Mutating a minibinder against a DUF3467 protein

The surface this binder covers is a set of strands and adjoining loops on a DUF3467 domain-containing protein from Nitrospirota. It mixes aromatic rings, charged side chains and glycines that leave the backbone exposed.

Target sequence: MSDQAQEKHQLAGLDTRERGFSRPIAFEQGDGGYHAILRYETTRVVTTAHDTPGAALEELIRTLQGQGYSQLRSQLSVRGGTYLGSQEPWIEYPDPAQQPETPDGLISKFFAWFNRSPS

The 70-residue minibinder starts as: GLPQFGPEEIDLYRNDPDFRRQYLEALADYQQAVASGDENFIRNVESEIRAFFEIYGRFARRRARRAAQQ

Predicted starting complex, target first:
């Protein structure tokens, strides 16, 4: 039982229509690692394989933000098959910065936001 | 216990089918948690509902502000 696969996070935020949602995130372990899965309304989003559930969750968050989800937050709810009783913090994921209108300013501002100075 | 409805949640439940549907799904999860007797499961579902009220309320207030500016 040391490798109980069931880890869950609760994910909440705004969907692509700015409607609030809250859904559990499950993980499947395949040959290549963990895949995070969101099932919400008619949408199913599945990540690529990652070495850990946390890395898979990070990809899921970025994918959803790229699709137009916003104000995302998650809480680890189950680890090792056991509910944790809401003792873990909610982790908030900053929305991506809104892009400026000109292309020549885009790369500089993007790298300044994520990095110190990509120049 | 379950997060209590304030006036905002009452209005959403009566007038917003998407809020109502998602809340009823969460309520079913709460009932399963209670039936299980697992206090940690109950606390997790209570937290999920509270977070849902908070995030949905931000959406509802944002819509109300935009309507008031017209």
């Amino acid at each position: 039982m040391s490798d109980q696969a069931q880890e869950k996070h609760q994910l909440a935020g705004l969907d692509t229509r700015e409607r609030g949602f809250s859904r559990p995130i499950a993980f499947e372990q395949g040959d290549g690692g963990y895949h995070a899965i969101l099932r919400y309304e008619t949408t199913r989003v599945v990540t690529t394989a990652h070495d850990t559930p946390g890395a898979a969750l990070e990809e899921l968050i970025r994918t959803l933000q790229g699709q137009g989800y916003s104000q995302l937050r998650s809480q680890l709810s189950v680890r090792g098959g056991t509910y944790l009783g809401s003792q873990e913090p909610w982790i908030e994921y900053p929305d991506p910065a809104q892009q400026p209108e000109t292309p020549d300013g885009l790369i500089s501002k993007f790298f300044a936001w994520f990095n110190r100075s990509p120049s | 216990g379950l997060p209590q409805f304030g006036p905002e949640e009452i209005d959403l439940y009566r007038n917003d089918p998407d809020f109502r549907r998602q809340y009823l799904e969460a309520l079913a999860d709460y009932q399963q948690a209670v039936a299980s007797g697992d206090e940690n499961f109950i606390r997790n579902v209570e937290s999920e509902i509270r977070a849902f009220f908070e995030i949905y309320g931000r959406f509802a207030r944002r819509r109300a502000r935009r309507a008031a500016q017209q």

The binder's second helix lies along target Arg19 to Arg23, while its third runs from the target's Tyr83 loop past Trp90 to Leu14. All structures and binding effects here are computed from a model's assessment of the interface, not measured. Each mutant is compared with its parent sequence, the best design up to that point.

The first mutation is Phe41 to Leu, where the binder's third helix rests a ring against target Tyr83. In the prediction it appears to compromise binding severely. The mutant cannot be placed reliably on the target, which suggests that leucine is a poor substitute for a flat aromatic face.

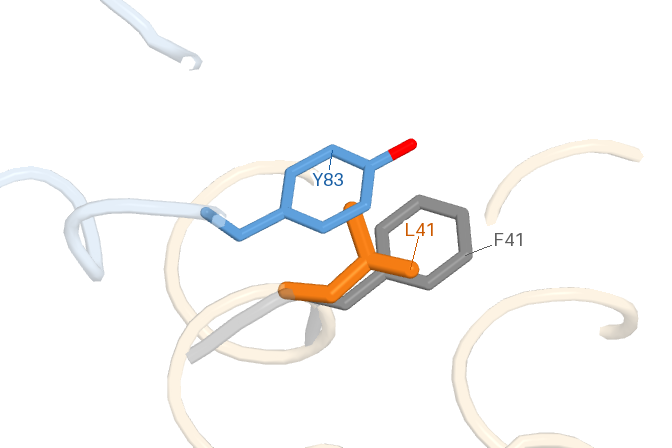
Phe41 to Leu beside target Tyr83, with the old side chain gray, the new one orange and the target's residues blue. In every panel, a dashed line is a polar contact in that particular model; the text follows the consensus of the predictions, so the two can differ.

Ala51 to Asn changes a small binder residue touching target Trp90. The predicted consequence for complex formation is a gain. Asparagine keeps that contact and hydrogen bonds to target Arg73, probably reaching a partner that a methyl group cannot. This mutant becomes the parent sequence.

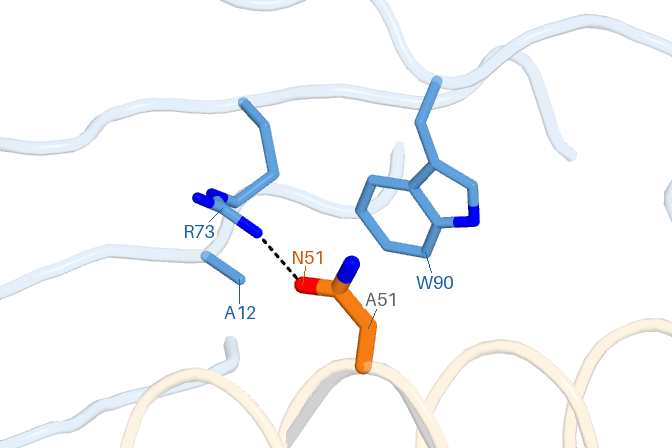
Ala51 to Asn among target Ala12, Arg73 and Trp90.

Asn40 to Leu replaces a binder amide that lies along target Tyr83, Leu84 and Gly85 and hydrogen bonds to the Tyr83 backbone. It is a large loss for predicted binding. Leucine still touches Tyr83 and Gly85, but its side chain cannot hydrogen bond, which likely loosens the hold on this loop.

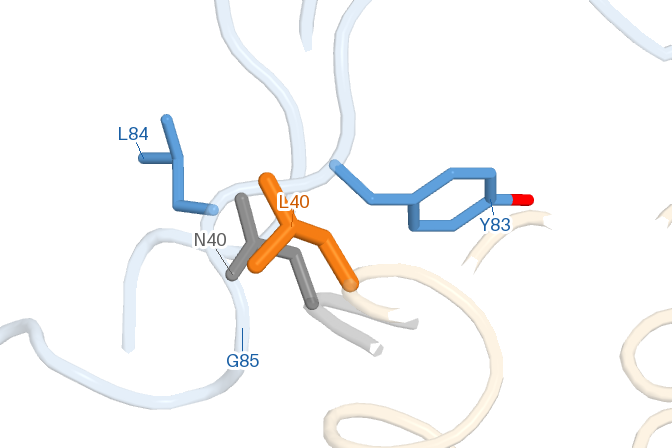
Asn40 to Leu beside target Tyr83, Leu84 and Gly85.

Asp18 to Glu lengthens an acid on the binder's second helix, against target Arg19 and near target Glu41. The modelled interaction suffers badly. The glutamate now presses against Glu41, and binder Arg21 loses its salt bridge to that residue, so crowding of negative charges is a plausible cause.

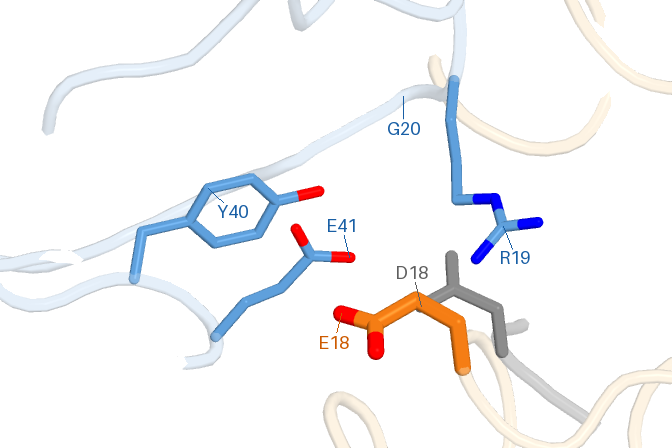
Asp18 to Glu near target Arg19, Tyr40 and Glu41.

Glu48 to Ile removes a binder charge next to target Gln10. I'd call it neutral for predicted binding. Isoleucine keeps the Gln10 contact, while other contacts come and go elsewhere. The charge seems dispensable, but the mutation is not carried forward.

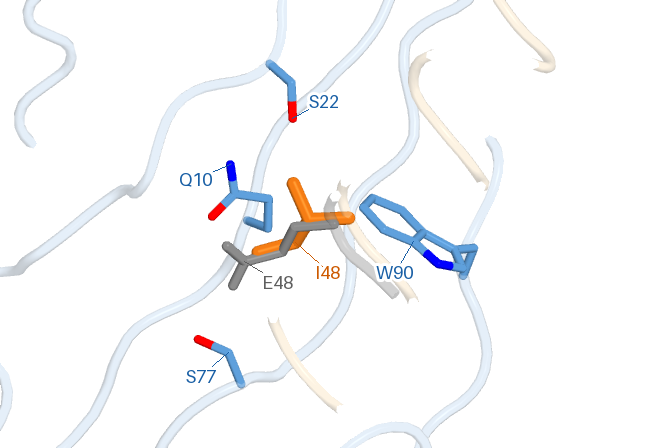
Glu48 to Ile with target Gln10, Ser22, Ser77 and Trp90.

Phe41 to Ile with Phe52 to Tyr alters the binder rings that meet target Tyr83 and target Phe21 and Ser22, respectively. This mutant is predicted to perform far worse than the parent sequence. No dependable arrangement emerges. Losing the ring at 41 could be enough, so the tyrosine's effect is unknown.

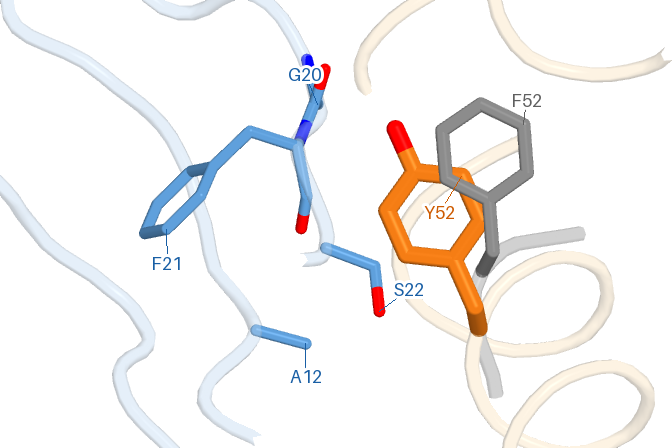
Phe52 to Tyr near target Gly20, Phe21 and Ser22.

Phe41 to Ala cuts the binder's partner for target Tyr83 down to a methyl group. Computationally, this appears to weaken binding greatly. Alanine finds no lasting contact, the binder shifts, and its Asn40 leaves target Leu84 and Gly85. The ring probably helps seat this end of the helix.

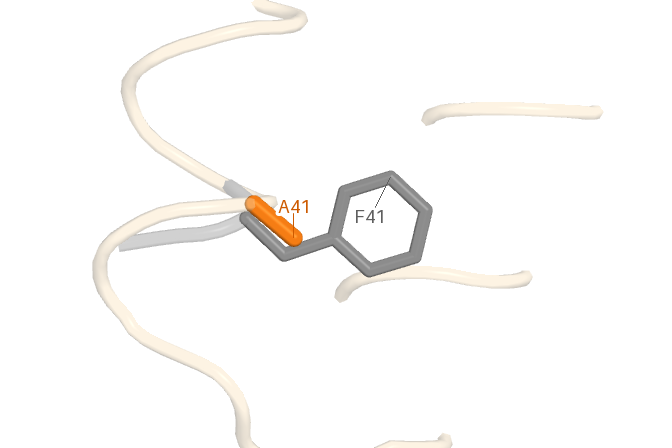
Phe41 to Ala, with no target residue close enough to draw.

Asp18 to Glu with Arg21 to Gly changes both binder residues near target Glu41, the acid that also touches target Arg19 and the arginine that forms a salt bridge. The expected consequence is a large loss. The binder's placement becomes uncertain. Glu18 is already unfavorable alone, and glycine removes a compensating charge and may destabilize the helix.

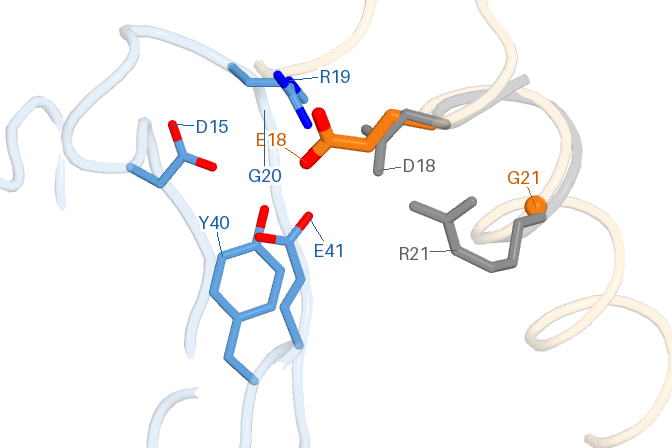
Asp18 to Glu and Arg21 to Gly near target Arg19, Tyr40 and Glu41.

Phe41 to Trp enlarges the binder ring against target Tyr83, while Arg58 to Leu removes a positive charge near target Arg73. The pair is a loss for modelled binding. Tryptophan touches and hydrogen bonds to Tyr83, leucine has no consistent partner, and binder Ile55 trades target Leu14 for Arg73. These contacts do not show which mutation is responsible.

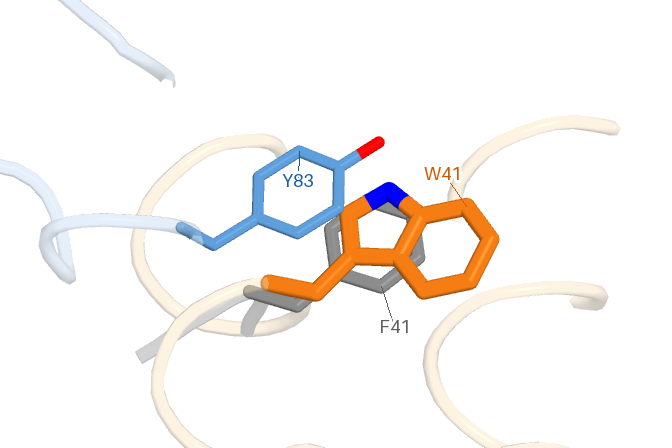
Phe41 to Trp beside target Tyr83.

Asp18 to Glu, beside target Arg19 and Glu41, now comes with Ser47 to Phe, replacing a binder hydroxyl that hydrogen bonds to target Gln75, Ser86 and Trp90. The predicted interaction suffers heavily. No clear binding mode remains. Losing the serine's bonds may add to the cost of Glu18.

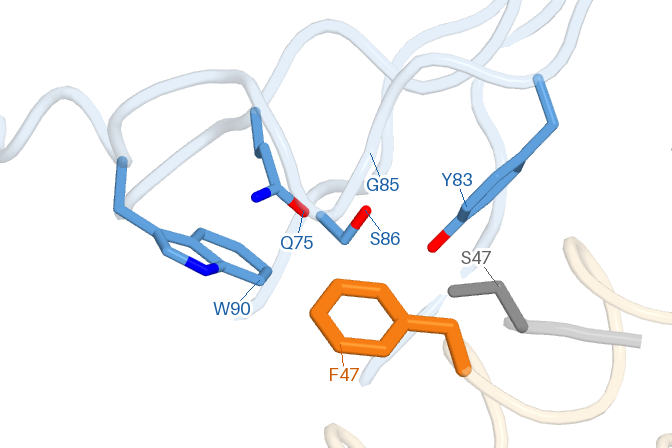
Ser47 to Phe among target Gln75, Ser86 and Trp90.

Tyr56 to Phe trims a binder ring lying on target Arg19 and Gly20, and Arg66 to Met replaces the salt bridge partner of target Glu18. I'd call the pair a loser for predicted binding, by a wide margin. Phenylalanine retains only Gly20, and methionine makes no stable contact. The missing hydroxyl, the missing charge or both could matter.

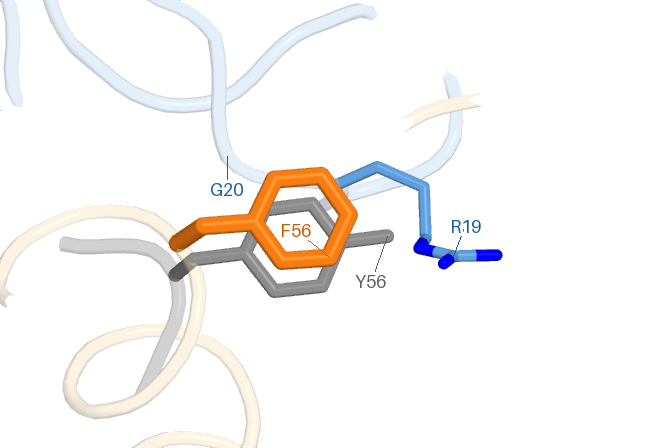
Tyr56 to Phe beside target Arg19 and Gly20.

Asn40 to Glu with Asn44 to Gln lengthens the binder residues that hydrogen bond to the target backbone from Tyr83 to Gly85. In the model, this mutant fares far worse than the parent sequence. It has no well-defined position, perhaps because bonding to this loop depends on asparagine's short reach.

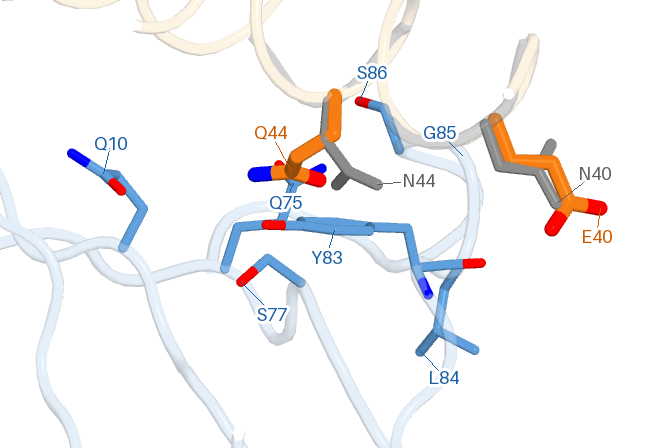
Asn40 to Glu and Asn44 to Gln near target Ser77, Tyr83, Leu84 and Gly85.

Glu25 to Gln neutralizes the binder acid paired with target Arg23, and Phe41 to Tyr adds a hydroxyl beside target Tyr83. Together they appear to reduce computed binding sharply. The complex cannot be modelled with confidence. Although both mutations are conservative, either the lost salt bridge or the added hydroxyl might be costly.

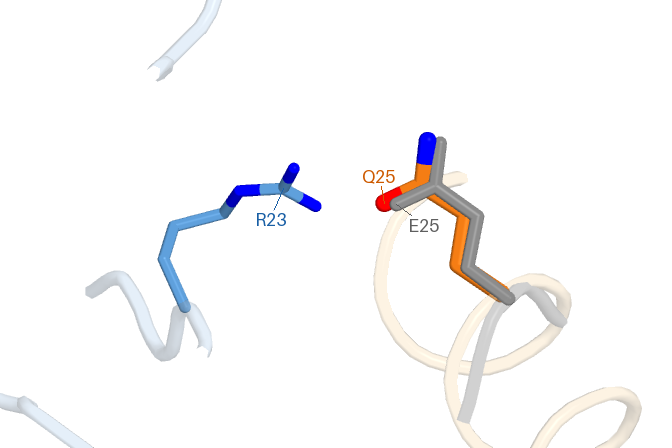
Glu25 to Gln beside target Arg23.

Phe41 to Gln with Ile55 to Asn puts amides where the binder touches target Tyr83 and target Gly13 and Leu14. The predicted effect on complex formation is a large loss. The mutant finds no convincing fit, plausibly because separate hydrophobic patches turn polar at once.

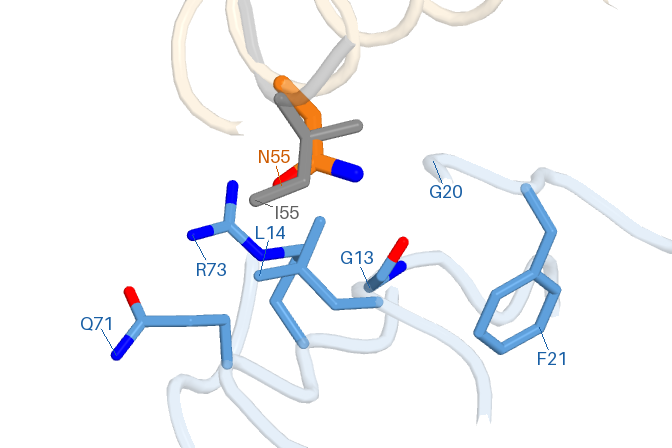
Ile55 to Asn near target Gly13, Leu14 and Arg73.

Asn40 to Asp alters the binder amide bonded to the backbone of target Tyr83, and Phe52 to Asn removes the ring on target Phe21 and Ser22. This is a major loss for expected binding. The geometry is unresolved. Aspartate lacks the amide's hydrogen bond donor and asparagine offers little nonpolar surface, so both may contribute.

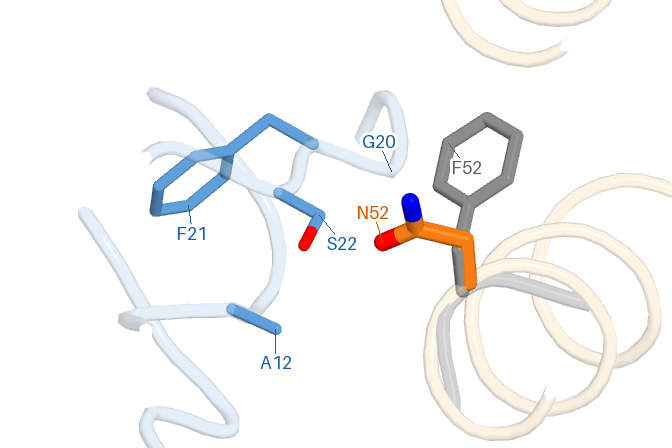
Phe52 to Asn near target Ala12, Phe21 and Ser22.

Phe41 to Leu, at the contact with target Tyr83, is next combined with Ser47 to Phe, at the hydrogen bonds to target Gln75, Ser86 and Trp90. The computed interaction suffers greatly. The new ring meets target Gln10, Gln75, Tyr83 and Ser86, but leucine only grazes target Lys8. The binder shifts and loses its salt bridge to target Arg23, and the new packing apparently cannot compensate.

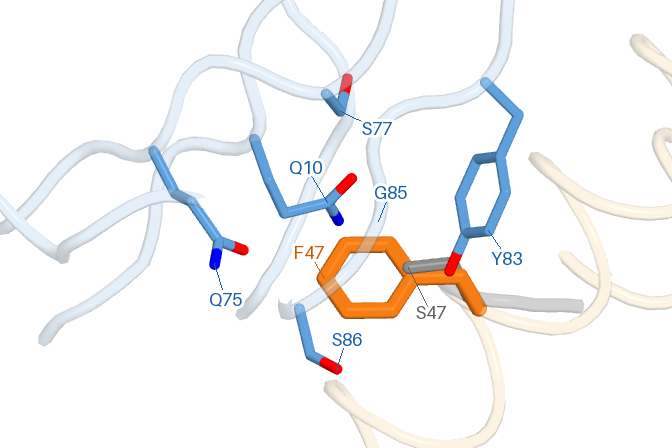
Ser47 to Phe among target Gln10, Gln75, Tyr83 and Ser86.

Phe52 to Leu with Phe59 to Asn removes binder rings from target Phe21 and Ser22 and from target Leu14 and Glu18, respectively. I'd call this a heavy loser for modelled binding. There is no trustworthy structure to inspect. Reduced packing at 52 is one possible cause, but neither mutation is tested alone.

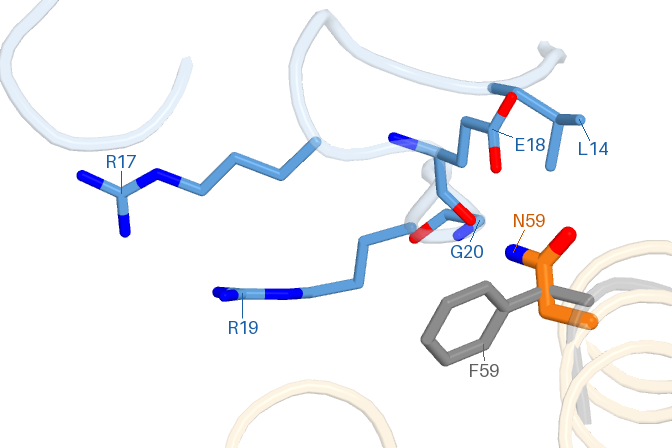
Phe59 to Asn near target Leu14, Arg17 and Glu18.

Ala26 to Lys extends a second-helix binder residue with no regular target contact, while Phe59 to Gly removes the ring on target Leu14 and Glu18. This mutant is predicted to perform far better than the parent sequence. Lysine hydrogen bonds to both the side chain and backbone of target Ser22, while glycine just brushes the ring's former partners. Elsewhere, binder Asp16 gains a salt bridge to target Arg19, and binder Ile55 and Arg62 reach target Arg73 and Gln71. The lysine's bonds may help, as may closer settling without the ring, but their shares cannot be separated. Both mutations enter the parent sequence.

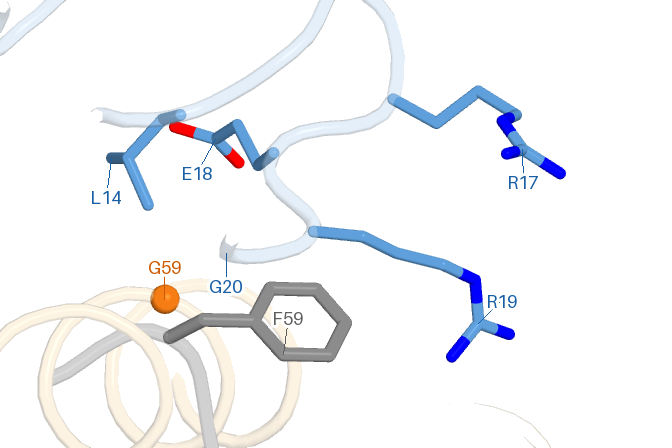
Phe59 to Gly near target Leu14, Glu18 and Arg19.

Arg58 to Met replaces a binder arginine that hydrogen bonds to target Gln71 and sits near target Arg73. It appears neutral in the prediction. Methionine rests against Gln71, while binder Ile55 and Arg62 lose their newly gained contacts. Relief of charge repulsion may offset these losses, and the parent sequence keeps Arg58.

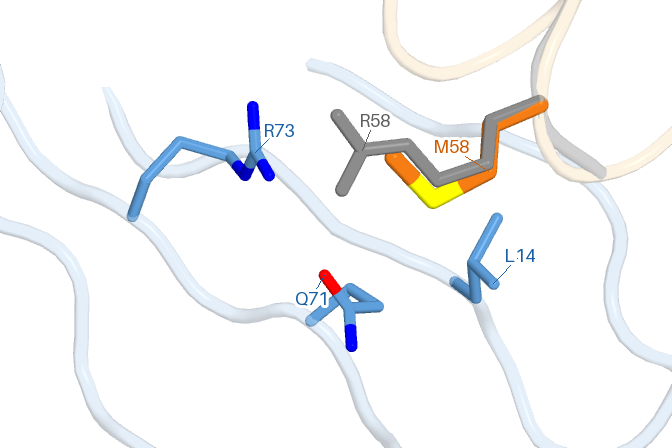
Arg58 to Met near target Leu14, Gln71 and Arg73.

The best design overall carries Ala26 to Lys, Ala51 to Asn and Phe59 to Gly. Its interface is modelled with confidence, and it is predicted to bind far better than the start.

Its sequence is: GLPQFGPEEIDLYRNDPDFRRQYLEKLADYQQAVASGDENFIRNVESEIRNFFEIYGRGARRRARRAAQQ

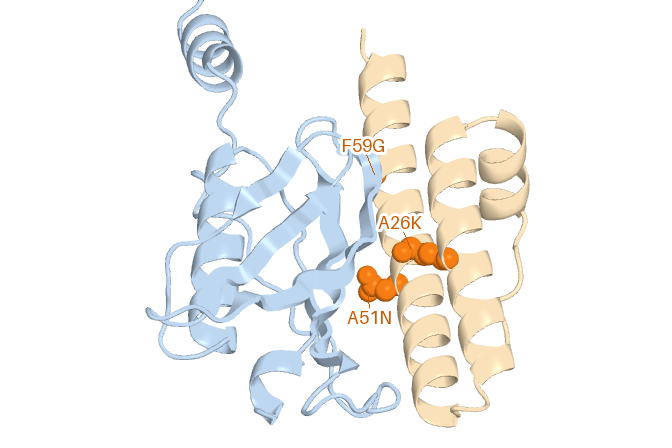
The final complex, with the target pale blue, the binder pale orange and side chains that differ from the start as orange spheres.

At the target's Tyr83 loop, the predictions favor phenylalanine at binder position 41, with short hydrogen-bonding residues nearby: Asn40, Asn44 and Ser47. Farther along, they favor binder Asn51 reaching target Arg73 and Trp90. Single mutations support the choices at 40, 41 and 51, whereas the evidence for 44 and 47 comes from paired mutations.

Over the target's strands, the favored binder keeps hydrophobic or aromatic side chains at Phe52, Ile55 and Tyr56, with Glu25 and Arg66 opposite target Arg23 and Glu18. It also combines Lys26, bonded to target Ser22, with glycine at binder position 59. All of these preferences rest on paired mutations. Binder positions 48 and 58 look more permissive, accepting isoleucine and methionine without a predicted gain.

The predictions argue against smaller, nonaromatic residues at binder position 41, against giving up hydrogen bonds to the target loop for hydrophobic bulk, and against a longer acid at binder position 18, beside target Glu41.